Designing a minibinder against a transglycosylase SLT domain-containing protein

The surface our binder covered was a patch of helices and adjoining loops, where tyrosine rings lay among charged side chains and a short stretch of proline, threonine and alanine. It belonged to a transglycosylase SLT domain-containing protein from Pseudomonadota. Every structure and binding effect here came from a model, and experiments might tell a different story.

The target sequence: MPINATQLRTLVVKPVLAALGLPAPDVAENLIMGTAAHESHLGDYIEQVGGGPALGIFQMEPATLHDCYENYLDYRADLKAKVDGFLAAQPAQSDGTPDKDAQLATNLAYATALCRIRYYRAPTAMPTDPNDVNGLAAYWKQYYNTPQGAGTVEQFVADYNRYLGS

The starting binder, 80 residues long: DKEEEVEKIVEKVFELFFEKDKNGKYKAKKKISLKELKKEVFETGYAAFDELEDEEMQYIFKRIFEKEVKEALKDVKKQQ

The two are predicted to dock like this:
């Protein structure tokens, strides 16, 4: 059963974006909602279908999460503190620190923050119109799925309309 | 133009940590581990990024900086 789109948007995505304070929150909100709609059908699954490594409603791989820290957040202390502020005490690693990989699946707010960081690292602006679904799909294809990934702009648009449709 | 301004900013950051050898390849100015060099370069670069107020310059910085750092660190790694 998918997560209720209005509840995900209002209770998770909007508050996380407000806390991060990054540019263009209206566009980022719709891009992130569309990413959840396409990647997991708004949470119909939180593990990768077929047994791959992707986790959570945004289907982020642990390798991508680690890259976000090792090549970005570890050198952006104020932003890292905001992102890490979403971590829960559990699930934890054996040393008692939060299990960030597991929390991609279990912690909607943390997963949302990481999805936003991945897009924020992109070297081009998001579309200016928050309702430009084709522009959002192209941006997702370029910077989230990547040109080599199996997903298509058309699939993103279809999922966006199906799960988030007005 | 804004691209030239950002290129100068990135160049100033790089001059703190790198010099070029006779073949035009980057080398570290001092003896330093690759891990610590990467940390200092990224921290200094993103401090400069945070001082940019112009969004277009911010996007130009994102486009240029990571590519140049990766190239410089690759050059340094090959020489060590």
């Amino acid at each position: 059963m998918p997560i209720n789109a209005t509840q995900l948007r209002t209770l998770v995505v909007k508050p996380v974006l407000a806390a991060l304070g990054l540019p263009a929150p209206d566009v980022a909100e719709n891009l992130i909602m569309g990413t959840a709609a396409h990647e997991s059908h708004l949470g119909d699954y939180i593990e990768q279908v077929g047994g791959g490594p992707a986790l959570g409603i945004f289907q982020m791989e642990p390798a991508t999460l680690h890259d976000c820290y090792e090549n970005y957040l570890d050198y952006r202390a104020d932003l890292k503190a905001k992102v890490d502020g979403f971590l829960a005490a559990q699930p934890a690693q054996s040393d008692g620190t939060p299990d960030k990989d597991a929390q991609l699946a279990t912690n909607l707010a943390y997963a949302t923050a990481l999805c936003r960081i991945r897009y924020y690292r992109a070297p081009t602006a998001m579309p200016t119109d928050p309702n430009d679904v084709n522009g959002l799909a192209a941006y997702w294809k370029q910077y989230y799925n990547t040109p080599q990934g199996a997903g298509t702009v058309e699939q993103f648009v279809a999922d966006y309309n199906r799960y988030l449709g007005s | 133009d804004k691209e030239e301004e950002v290129e100068k900013i990135v160049e100033k950051v790089f001059e703190l940590f790198f010099e070029k050898d006779k073949n035009g390849k980057y080398k570290a100015k001092k003896k330093i581990s690759l891990k610590e060099l990467k940390k200092e370069v990224f921290e200094t670069g993103y401090a400069a990024f945070d001082e940019l107020e112009d969004e277009e310059m911010q996007y130009i910085f994102k486009r240029i900086f990571e590519k140049e750092v990766k190239e410089a660190l690759k050059d340094v790694k090959k020489q060590q």

From the binder's second helix, Lys38 hydrogen-bonded to target Asn71, while Lys39, Phe42 and Glu43 gathered around target Tyr75. Binder Tyr46 lay against target Tyr72 and Arg76, and that arginine also met binder Phe49 and formed a salt bridge with Asp50. From the third helix, Tyr59 and Lys62 reached the target's stretch from Tyr120 to Ala125. In each round, a script made replacements in the best design so far, the incumbent.

Round one combined Lys27Val, Tyr59Glu and Glu66Asp, and the predicted effect was negative. The variant could not be placed confidently on the target. Tyr59 had rested on target Pro123, Thr124 and Ala125, whereas Glu66 had only grazed the surface and Lys27 had no lasting contact. A charge facing that uncharged loop was a plausible cause, though the replacements could not be separated.

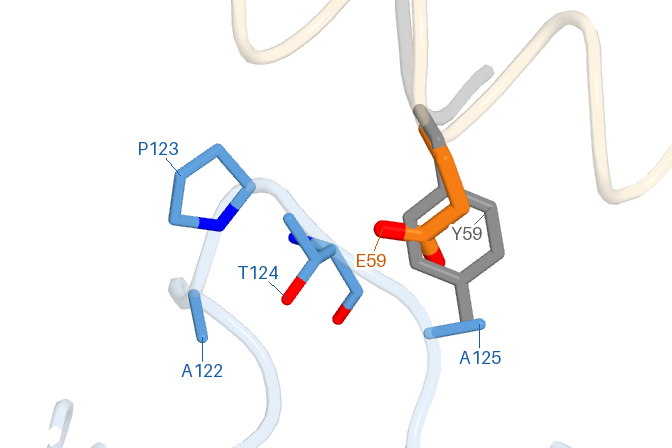
Tyr59Glu beside target Ala122 to Ala125, with the old side chain gray, the new one orange and target residues blue. The close-ups each come from a single predicted structure, whose polar contacts are dashed; the text goes by what most predictions agree on, which may be fewer bonds.

Round two tried Phe49His. Its predicted effect was strongly negative. The phenyl ring had leaned on target Arg76, and with histidine no reliable pose emerged. Arginine's flat, charged end often favors an aromatic face, and the smaller, more polar ring may have been a poorer partner.

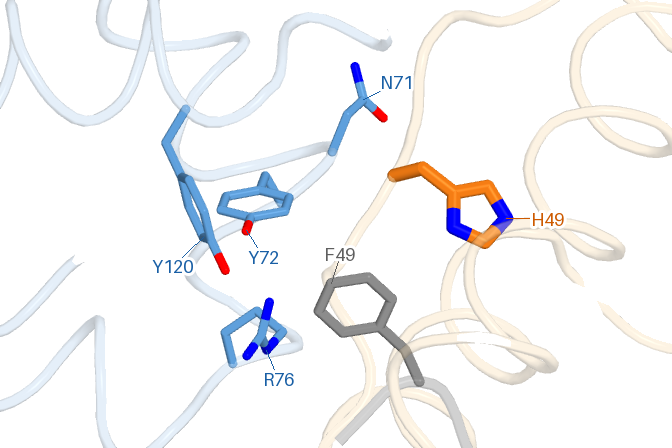
Phe49His, laid onto the earlier design's pose, with target Asn71, Tyr72, Arg76 and Tyr120.

Tyr59Asn came in round three, with a positive predicted effect, and became part of the incumbent. Asparagine kept the contact with target Pro123 and Thr124 but let go of Ala125, while binder Lys38 settled against target Tyr75. Apparently the loop did not require an aromatic ring, and a more compact side chain may have let the helices seat better.

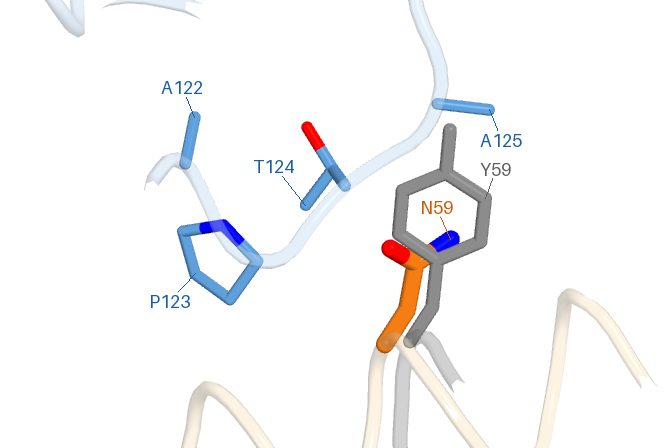
Tyr59Asn beside target Ala122, Pro123, Thr124 and Ala125.

For Phe42Trp, in round four, the predicted effect was negative. Phenylalanine had touched target Tyr75, and tryptophan extended to Asn71 as well. Binder Phe49 also firmed up a contact with target Arg76 that had slackened. These gains did not explain the result, although the larger ring may have been awkward to accommodate.

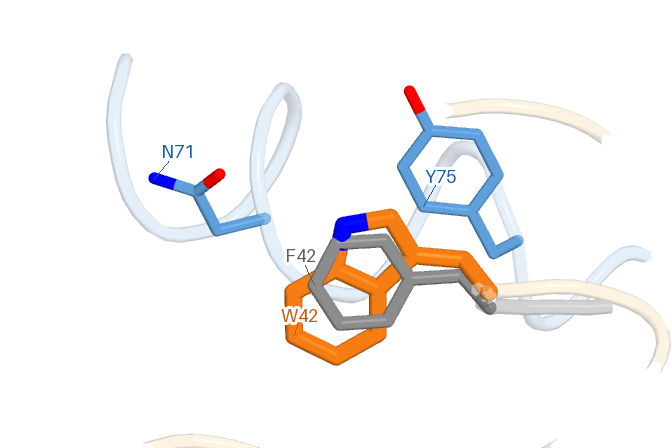
Phe42Trp with target Asn71 and Tyr75.

Round five brought together Phe42Lys, Tyr46Glu and Glu66Gln, for a large negative predicted effect. No dependable complex was found. In the incumbent, Phe42 had covered target Tyr75, Tyr46 had met Tyr72 and Arg76, and Glu66 had formed a salt bridge with Arg121. Trading rings for charges while neutralizing that glutamate probably stripped away too much, but no single replacement could be blamed.

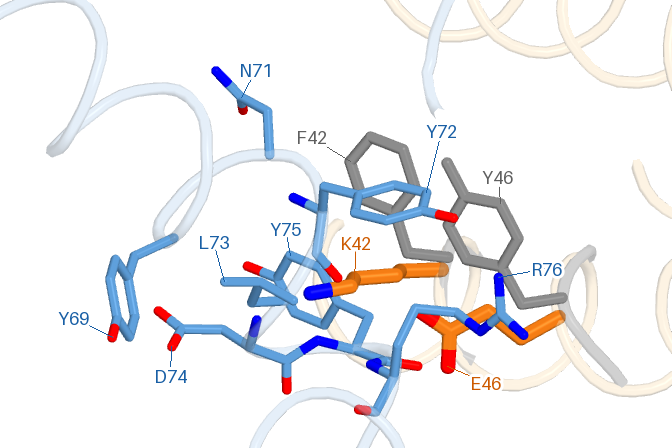
Tyr46Glu and Phe42Lys, laid onto the earlier design's pose, with target Tyr69 and Asn71 through Arg76.

In round six, Lys62Tyr had a sharply negative predicted effect. Lysine had hydrogen-bonded to the backbone of target Tyr120 and lain along Pro123, and the tyrosine variant had no convincing position on the target. A flexible chain can deliver its amino group to a backbone carbonyl, a job that a rigid ring presumably could not take over here.

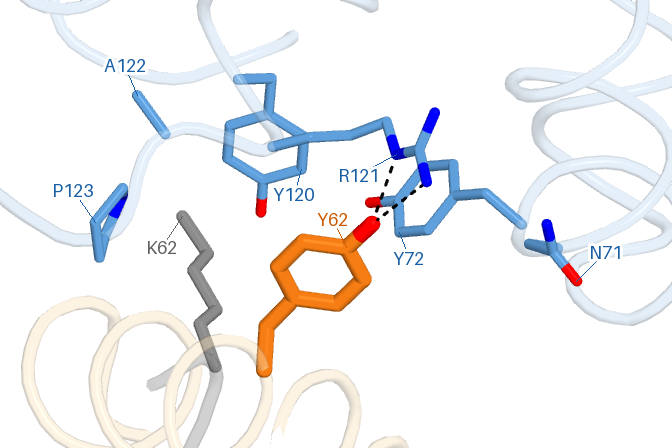
Lys62Tyr with target Asn71, Tyr72 and Tyr120 through Pro123.

Round seven made Phe42Leu. The predicted effect was positive, and leucine was carried forward. It rested on target Tyr75 as phenylalanine had, suggesting that a moderately sized nonpolar group was enough. Elsewhere, binder Phe49 gained contact with target Arg76 and Lys62 with Tyr120, while Glu66 lost its salt bridge to Arg121. The benefit may have come from this wider resettling.

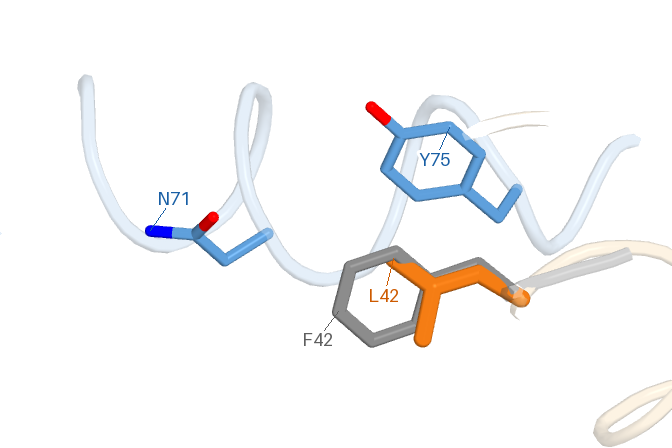
Phe42Leu with target Asn71 and Tyr75.

Leu42Lys, Glu43Gln and Asn59Glu made up round eight, and their joint predicted effect was heavily negative. Leu42 and Glu43 had flanked target Tyr75, and Asn59 had sat on Pro123 and Thr124. The variant offered no trustworthy pose in which to follow those contacts. New charges at both sites were likely costly, since burying a charge means giving up its surrounding water, but their shares were unknown.

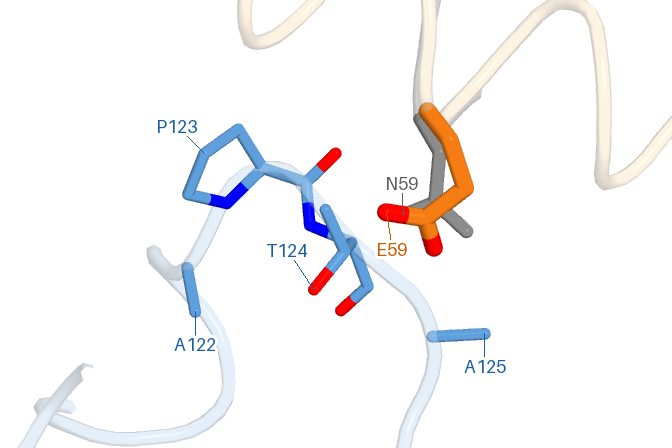
Asn59Glu beside target Ala122 through Ala125.

Round nine introduced Phe18Leu, Arg63Ala and Lys70Phe. Together they had a positive predicted effect, and all entered the incumbent. Position 18 stayed off the interface, and position 63 only brushed target Pro123 before and after. Phe70, unlike the lysine, lay against target Asn71. Binder Glu66 regained its salt bridge with target Arg121, while Lys62 lost a hydrogen bond to the Ala122 backbone. The new ring contact was an attractive explanation, but it was never tested alone.

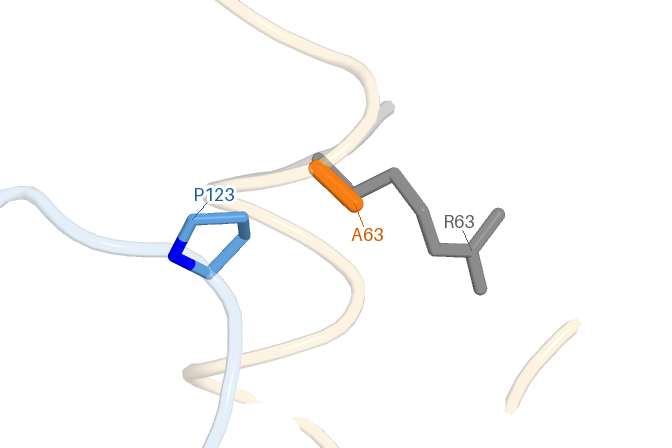
Arg63Ala near target Pro123.

With Asn59Ser in round ten, the predicted effect was negative by a wide margin. Asparagine had fitted against target Pro123 and Thr124, whereas serine merely skimmed Pro123 and Ala125. Shrinking this position evidently had a limit, probably because serine was too short to fill the space against the loop.

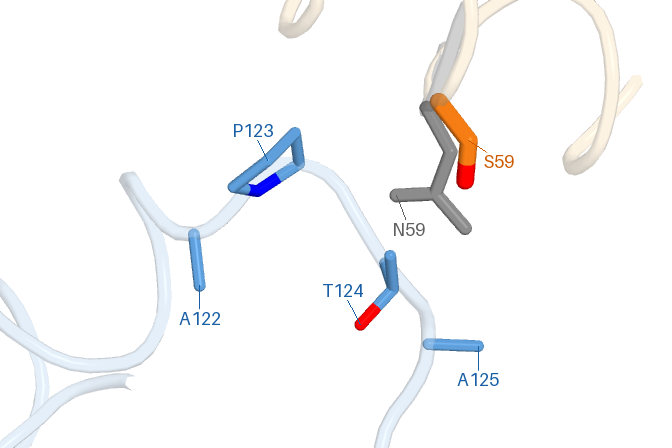
Asn59Ser beside target Ala122 through Ala125.

Round eleven tried Phe14Met, whose predicted effect was essentially neutral, so the incumbent stood. Neither side chain, in the binder's first helix, kept any contact with the target. Swapping one hydrophobic residue for another there seemed to leave the binding face undisturbed.

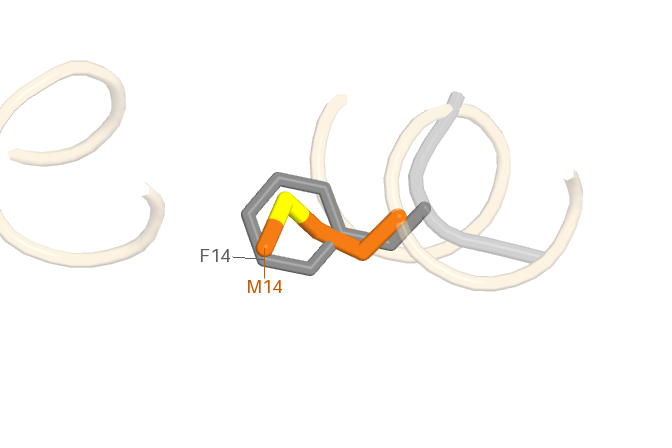
Phe14Met, with no target residue close enough to be drawn.

Round twelve paired Phe49His with Met57Leu, and the predicted effect came out negative. Where phenylalanine had pressed on target Arg76, histidine made only glancing contact with Arg76 and Tyr120. Position 57 remained off the interface, and a new hydrogen bond from binder Tyr46 to the target's Asn71 backbone was not enough to compensate. Taken with round two, this pointed to histidine as the likelier cause.

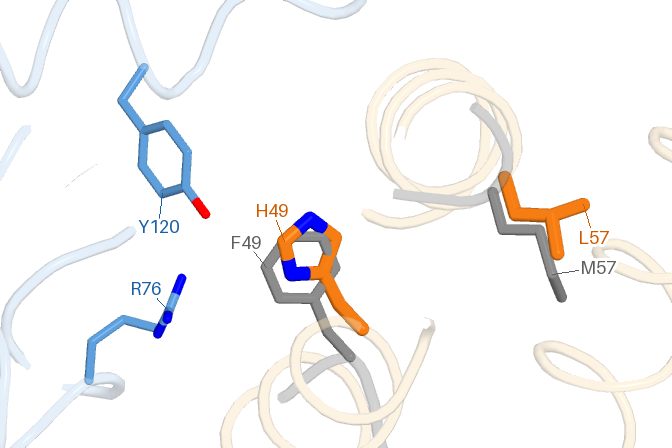
Phe49His and Met57Leu, with target Arg76 and Tyr120.

In round thirteen, Lys38Trp, Leu42Gln and Lys62Arg gave a strongly negative predicted effect. Lys38 had hydrogen-bonded to target Asn71 and the Glu70 backbone, and had shared Tyr75 with Leu42. Lys62 had bonded to the Tyr120 backbone and lain against Tyr120 and Pro123. The model could no longer settle on a complex. Losing the amino group at 38 or making 42 polar could each have hurt, so arginine at 62 could not be judged by itself.

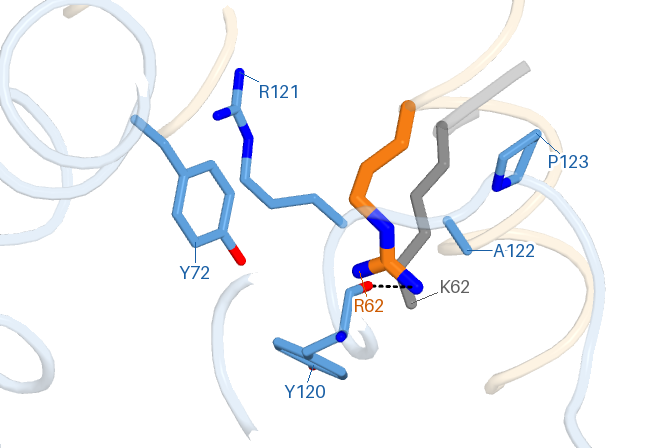
Lys62Arg with target Tyr72 and Tyr120 through Pro123.

Ile32Thr, in round fourteen, had a negligible predicted effect and was not kept. This residue sat in a binder loop and made no sustained target contact in either form, which probably explained why a more polar side chain mattered so little.

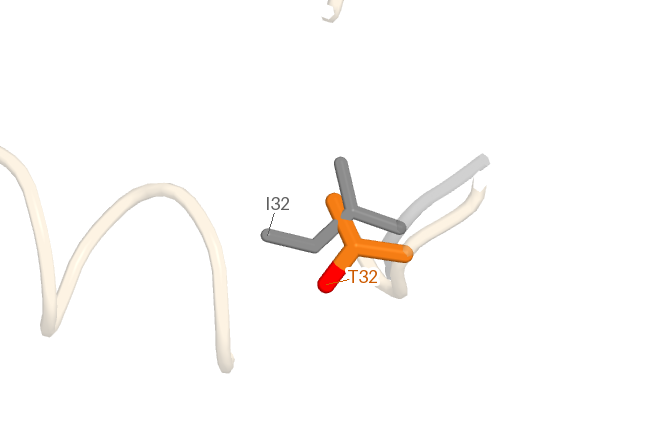
Ile32Thr, with no target residue near enough to be drawn.

Round fifteen combined Leu42Phe and Asn59Leu. The predicted effect was positive, and both were kept. Phenylalanine returned to target Tyr75, while Leu59 lay against Pro123 and Thr124 and also reached Ala125. Binder Glu66 came close to the like-charged target Asp67, a possible cost. Leucine resembles asparagine in size but is nonpolar, so it plausibly suited that loop better. Still, the credit belonged to the pair, particularly as leucine had earlier outdone phenylalanine at 42.

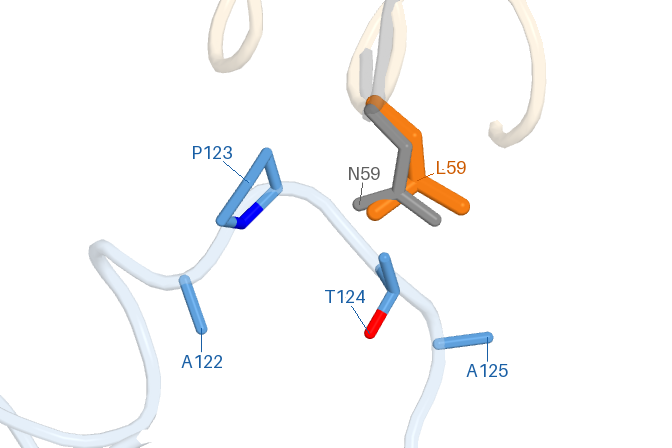
Asn59Leu beside target Ala122 through Ala125.

That variant was the best overall, with a confidently modelled interface and a large positive predicted effect relative to the start. Its net replacements were Phe18Leu, Tyr59Leu, Arg63Ala and Lys70Phe.

The final sequence: DKEEEVEKIVEKVFELFLEKDKNGKYKAKKKISLKELKKEVFETGYAAFDELEDEEMQLIFKAIFEKEVFEALKDVKKQQ

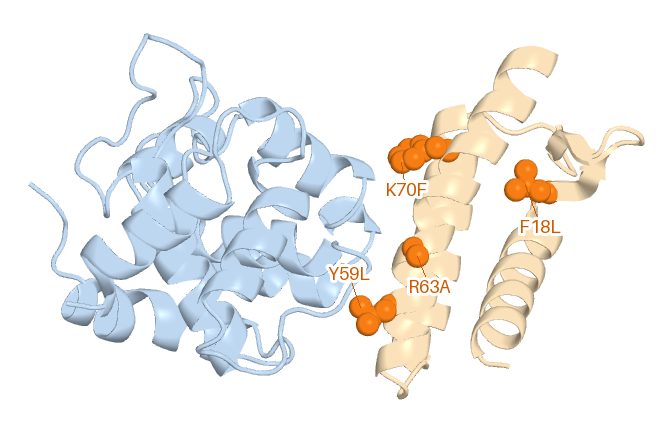
The whole final complex, with the target pale blue, the binder pale orange and side chains that differ from the start as orange spheres.

So what did this target want from a binder? Along the second helix, the predictions favored phenylalanine or leucine at 42 against target Tyr75, and phenylalanine at 49 against Arg76. The best design also retained Tyr46 on target Tyr72 and Arg76, Asp50 paired with Arg76, Lys38 bonded to Asn71, and Lys39 and Glu43 beside Tyr75, though none of these was tested alone.

Along the third helix, the predictions favored a medium-sized, uncharged residue at 59, leucine or asparagine, against target Pro123 and Thr124, and lysine at 62 to reach the Tyr120 backbone. Phenylalanine at 70 against target Asn71 and glutamate at 66 opposite Arg121 completed the interface, with less direct support.

The predictions argued against tryptophan at 42, histidine at 49, serine at 59 and tyrosine at 62. Charges at 42, 46 or 59 and glutamine at 42 also looked best avoided, although they appeared only in combinations. Above all, the predictions favored side chains sized to their place on the target, since neither extra bulk nor an extra contact guaranteed a gain.